Side-chain swaps in a minibinder against 3-oxoadipate enol-lactonase

The target was 3-oxoadipate enol-lactonase from Pseudomonas.

Target sequence: MGGMWGAIAALLAPERITGLVLMDTYLGKESEAKKAYYFSLLDKLEEAGAFPEPLLDIVVPIFFRPGIDPQSPVYQAFRSALAGMNAEQLRQTVVPLGRMIFGRDDRLGLIEQLNADTTLVMCGDADIPRPPEETREMASLIGCPYVLVPEAGHIANLENPDFVSGALMTFLARVNQQQG

Starting minibinder: SDSLRDAVKDSMKEPFEKSFPNAYIDVEIVEYEDNGETEYEVVMTISLDDKGEGDILIVLDPLLLLLFLN

The two are predicted to dock like this:
């Protein structure tokens, strides 16, 4: 399978995978303005060879809902992971990877290959990198259900796990009915 | 490091482990080639039986790779 879905397409063989969930993600490319902004941050990281505190204070919060406790273990784990990167890690791995991620090609046209009856799109209602207007558009193009997760950011299953789990149980029941 | 990578993976799995206690849950970074370029996907699999039938594949955002490759 050419394109972004090579591994996913292989895993979606009907005898193995019952359902697909796209969670807090978007298959289109970054807008040129967002790409330019993110590349400017990556350039600053590459030049500095470290995450300066002001940049950590910008980057870490965008992964979480606005009300996250900054002393929570998950918040501090993300912050410490970024703060602990040395110049070699940043320049040789993180910065090039960031450029690949934010410079990615538009893959929205390939989502028409997905089975709408066994696909679900979920998004935290406070997701900053992948805001709900993008993910709702993606669900509409697929023709599948869309679930907005209340009080959650870019990692919705960590920030509102009870809601996400309930939505997955509902999705599983729907998928199993269609296979029966 | 591998220990930090594992801690991040465990944190992402833990909520589902509570909701699906009899399921096998894993988080993987899947690497593949597309038009001669390497591409990555962050994928969580929830396997509801030991035969692999009934698996749910959860595709996550590649931005999370920044914490898995540390």

Every structure and outcome described here was predicted by computation, and none was measured.

1. V30A+L65M was predicted to be neutral relative to the starting binder, which remained the template, the best design so far. Ala30, on the binder's first strand, gained a contact with target Trp5, while Met65, on its second helix, lay against target Leu97 as leucine had. Either hydrophobic side chain apparently served there.

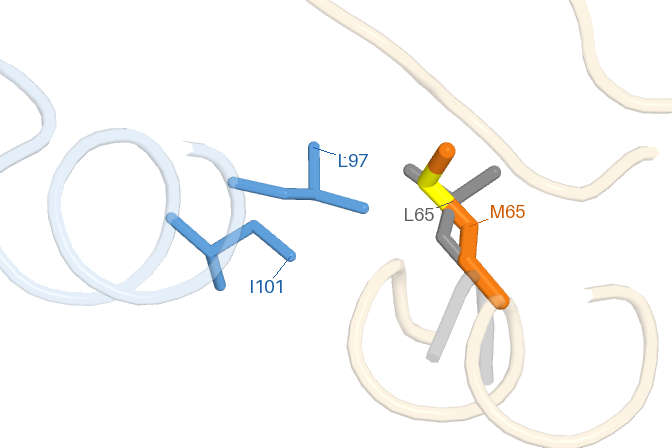
L65M beside target Leu97 and Ile101, with the old side chain gray, the new one orange and target residues blue. In every panel, a dashed line is a polar contact in that particular model; the description keeps to bonds found in a majority of the models.

2. L67Q+L69I gave a poorer predicted binder and was dropped. On the second helix, Gln67 kept leucine's contact with target Phe78 and added Phe63. In the binder's tail, residue 69 moved from target Leu97 to Met85 and Val94. Placing a polar amide among aromatic rings may have been costly, although neither swap was tested alone.

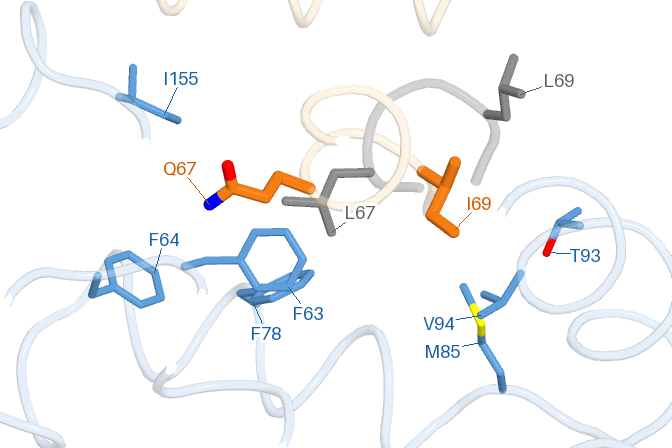
L67Q and L69I with target Phe63, Phe78, Met85 and Val94.

3. Y40I+G54L left the modelled interaction about the same, and the template stood. On the second strand, Ile40 held target Met100 but lost tyrosine's contact with Leu97. Leu54, in the loop before the third strand, still hydrogen-bonded to target Thr18 through its backbone and added packing against Ile17. The loss and gain may have offset each other.

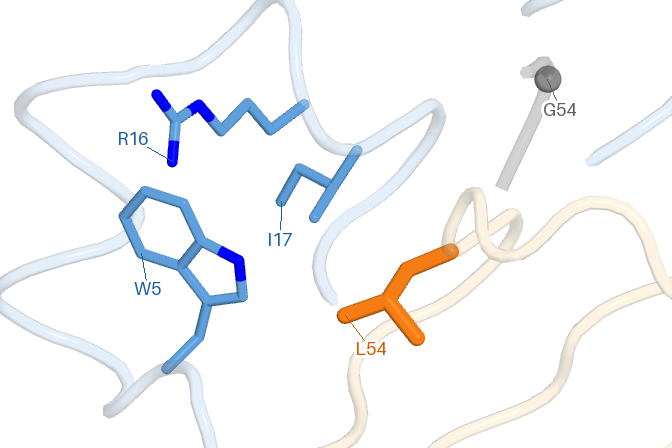
G54L near target Trp5, Arg16 and Ile17, with the old binder laid onto the new pose.

4. E53W+D55F was computed to be neutral and was not kept. Binder loop residue Glu53 had only grazed target Arg16, whereas tryptophan reached Leu172, Ala173 and Asn176. On the third strand, Phe55 preserved the backbone pairing with target Thr18 and Gly19 and added contacts with Arg16. The extra aromatic surface brought no evident benefit.

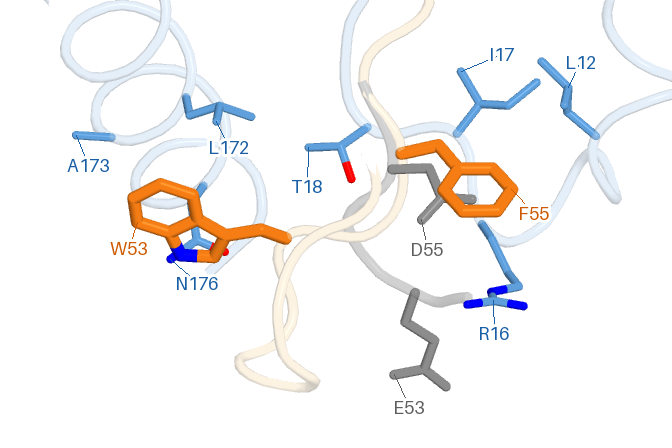
E53W and D55F with target Arg16, Thr18, Leu172, Ala173 and Asn176.

5. I56L+L67F was predicted to be beneficial and became the template. On the third strand, Ile56 had rested against target Leu172, while leucine settled among Gly19, Val21, Leu168 and Phe171, between a target strand and helix. Binder Phe67 retained target Phe78 and added Ile155. Both swaps plausibly filled hydrophobic space better, but their contributions could not be separated.

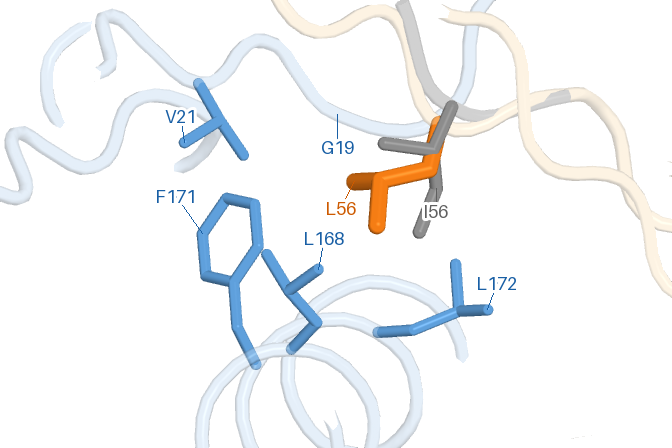
I56L among target Gly19, Val21, Leu168, Phe171 and Leu172.

6. E41F+L60M made little predicted difference, so the template was unchanged. On the second strand, Phe41 gave up glutamate's hydrogen bonds to the target backbone at Met4, Trp5 and Gly6, and lay against Met4 and Ile8. In the loop after the third strand, Met60 only brushed target Met23, where leucine had packed. New nonpolar contacts may have compensated for these losses.

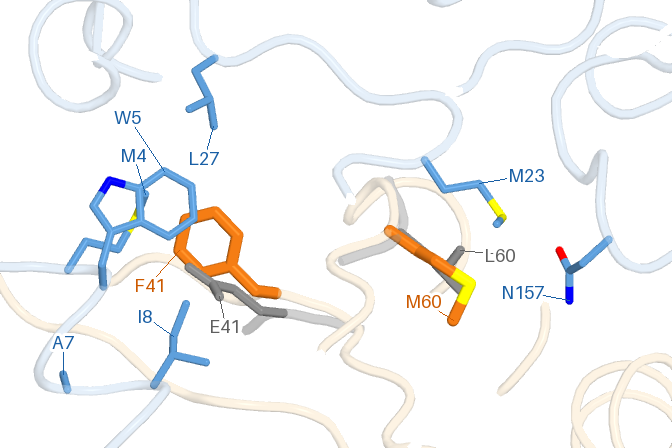
E41F and L60M with target Met4, Trp5, Ile8, Met23 and Asn157.

7. L48V+V59Y+P62F was computed to be strongly unfavorable and was discarded. Shortening binder loop residue 48 nearly removed its contact with target Leu172. On the third strand, Tyr59 kept its backbone pairing and extended beyond target Leu22 to Met4, Thr25 and Leu27. At the start of the second helix, Phe62 kept target Ile101 but exchanged Met1 and Met4 for Arg104. Crowding by the rings, loss of proline's rigidity or the loosened loop could each have contributed.

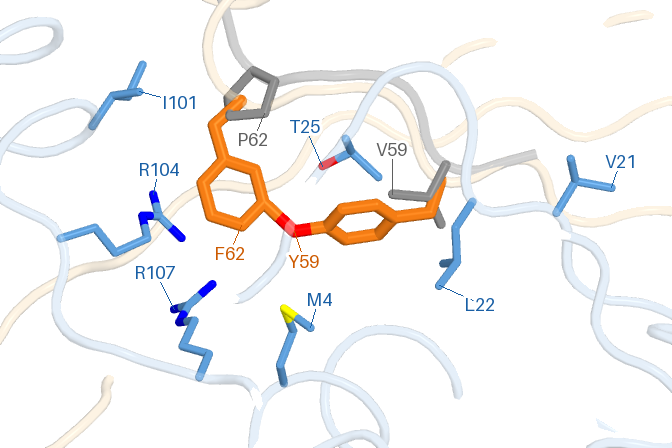
V59Y and P62F with target Met4, Leu22, Thr25, Ile101 and Arg104.

8. With E39K+D61E, the modelled interaction got much weaker, and the template stayed. Glu39, on the second strand, had lacked a steady partner; lysine touched target Met100 but brought a positive charge near Arg107. Binder loop residue Asp61 had hydrogen-bonded to target Thr25 and His154, and the longer glutamate kept only His154. Charge repulsion and a poorer polar fit were both plausible causes.

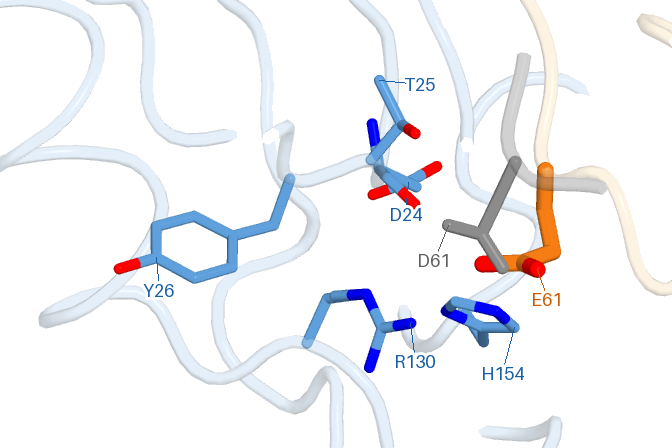
D61E near target Asp24, Thr25, Arg130 and His154.

9. V59I+L63M produced a better predicted binder, and both swaps were carried forward. Binder Ile59 maintained the backbone bonds to target Val21 and Met23, while its packing spread from Leu22 to include Met4, Trp5 and Leu20. On the second helix, Met63 kept target Phe63, Phe102 and Pro129 and also reached His154. Together, these modest extensions seemed to improve an existing fit.

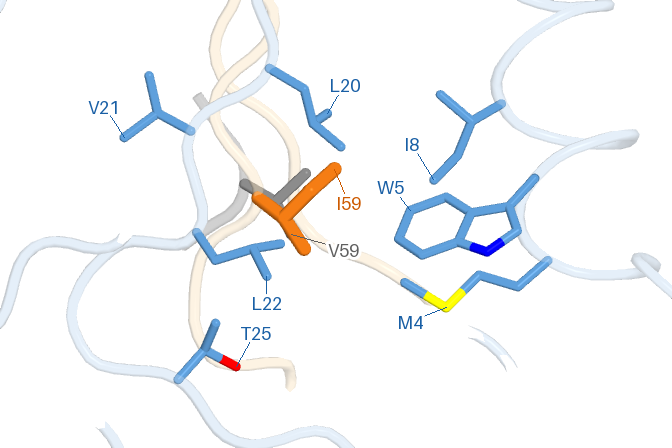
V59I with target Met4, Trp5, Leu20 and Leu22.

10. F16V+L48N+L60N was predicted to be highly deleterious and was rejected. Phe16, on the first helix, had covered target Ser165, Leu168 and Met169, a surface that valine scarcely reached. Binder Asn48 lost target Leu172, Asn60 made only glancing contact with target Met23, and the binder shifted its position. Removing hydrophobic bulk at several sites at once probably undermined the interface.

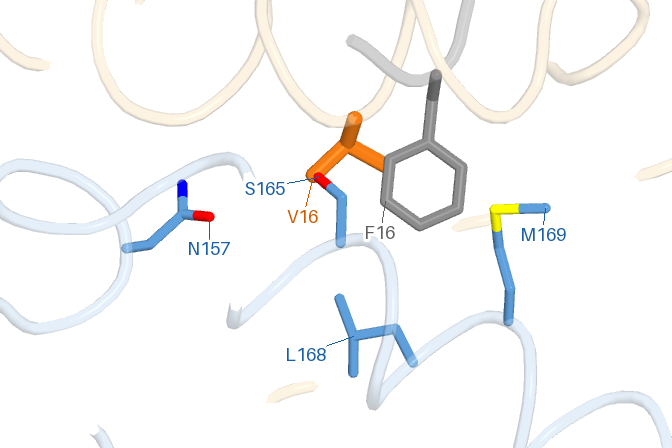
F16V beside target Asn157, Ser165, Leu168 and Met169.

11. V8M+E41T was neutral in the prediction and was not adopted. On the first helix, Met8 kept target Leu158 and added Ile155, but lost a backbone hydrogen bond to Asn157. Binder Thr41 still touched target Met4, without glutamate's salt bridges to Arg104 and Arg107. Those bridges therefore appeared dispensable, at least in this combination.

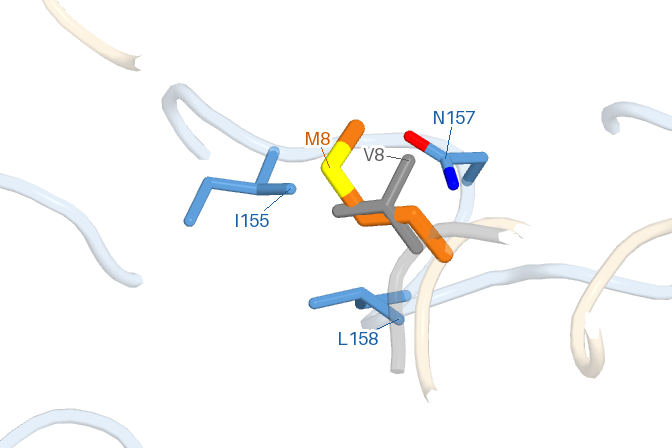
V8M with target Ile155, Asn157 and Leu158.

12. With D34E+G54N+I58V, the modelled interaction got stronger, making this design the template. On the first strand, Glu34 lost aspartate's salt bridge to target Arg107. Binder Asn54 hydrogen-bonded to the backbone of target Leu11 and, through its own backbone, to Thr18, where glycine had made only faint contact. On the third strand, Val58 met target Val21, Met23 and Leu168 just as isoleucine had. A better anchored loop was a possible explanation, since neighboring binder Glu53 also gained a salt bridge to target Arg16, but no swap was isolated.

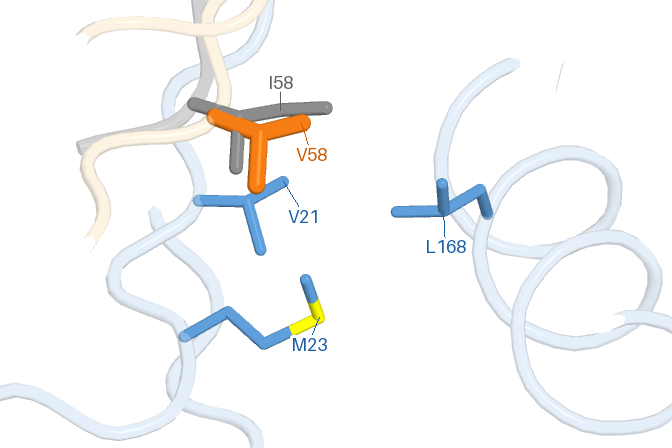
I58V against target Val21, Met23 and Leu168.

13. F16Y+Y32L+I59M was computed to be unfavorable and was set aside. Binder Tyr16 gained a hydrogen bond to the backbone of target Asn157 but left Met169. On the first strand, Leu32 kept only target Ala7, losing tyrosine's packing on Gly3 and Met4 and its hydrogen bond to Arg107. Binder Met59 had the same partners as isoleucine. The losses at position 32 may have mattered, as may the added hydroxyl at 16 or the greater flexibility at 59.

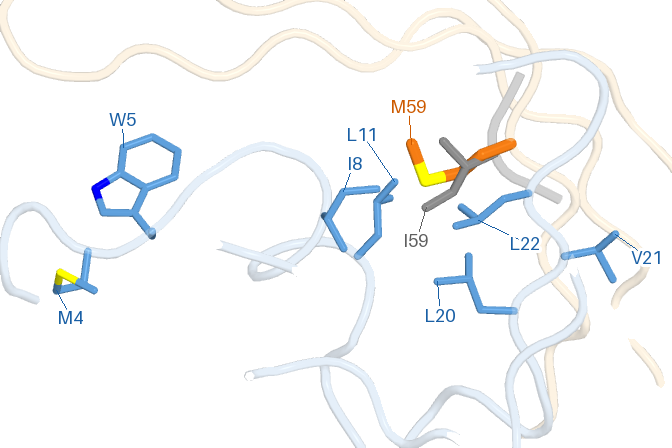
I59M among target Ile8, Leu20, Val21 and Leu22.

14. I59G+L66I gave a far poorer predicted binder, and the template was retained. Binder Gly59 preserved the backbone pairing but had no side chain to place against target Ile8, Leu20 and Leu22. On the second helix, Leu66 had nestled among target Val94, Leu97, Gly98, Ile101 and Phe102, whereas isoleucine touched only Met85. Strand pairing apparently could not make up for the lost hydrophobic packing.

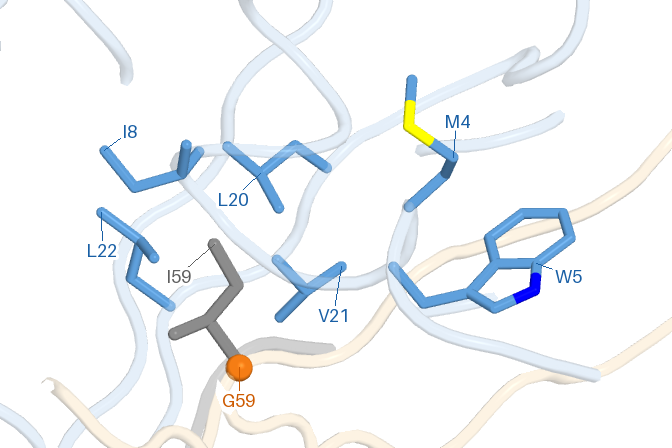
I59G with target Ile8, Leu20, Val21 and Leu22.

15. V8I+L69F was predicted to be neutral and did not replace the template. Binder Ile8 traded valine's contacts with target Asn157 and Leu158 for Ile155. In the tail, Phe69 kept its backbone hydrogen bond to target Gln89 and added packing on Thr93 and Leu97. The contacts did not explain why this added packing brought no net gain.

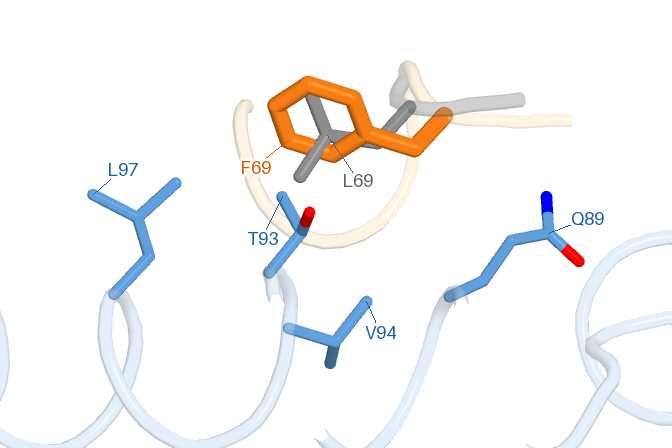
L69F near target Gln89, Thr93, Val94 and Leu97.

Design 12 was the best overall and a far better predicted binder than the start. It carried D34E+G54N+I56L+I58V+V59I+L63M+L67F, and its interface was modelled with confidence.

Final sequence: SDSLRDAVKDSMKEPFEKSFPNAYIDVEIVEYEENGETEYEVVMTISLDDKGENDLLVILDPMLLLFFLN

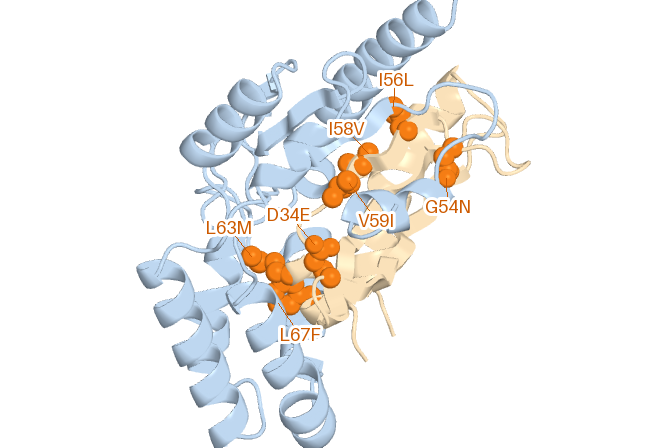
The final complex, with the target pale blue, the binder pale orange and side chains that differ from the start as orange spheres.

The predictions favored a binder whose third strand paired with target Gly19, Val21 and Met23 and carried medium-sized aliphatic side chains: leucine at 56 and 57, valine at 58 and isoleucine at 59. Position 59 looked particularly selective, since tyrosine, methionine and glycine each appeared in poorer predicted binders, though always alongside other swaps.

Around that strand, the favored design placed hydrophobic groups on hydrophobic patches. Binder Phe16 and Leu48 covered the target helix bearing Leu168, Met169 and Leu172. On the binder's second helix, Met63, Leu66 and Phe67 faced a surface that included target Phe63, Phe78, Leu97 and Phe102. Polar support came from short side chains, with binder Asn54 at the backbone of target Leu11 and binder Asp61 at target His154. Binder Tyr32 and Glu39 engaged target Arg107 and Arg104, respectively.

With the caution that swaps were always combined, the predictions argued against shrinking binder positions 16, 32 and 48, placing polar amides at 48, 60 or 67, putting an aromatic ring at 62 or isoleucine at 66, lengthening Asp61, or bringing positive charge near target Arg107. They favored modest adjustments of shape within existing hydrophobic contacts, while extra aromatic bulk at binder positions 41, 53, 55 and 69 offered no clear advantage.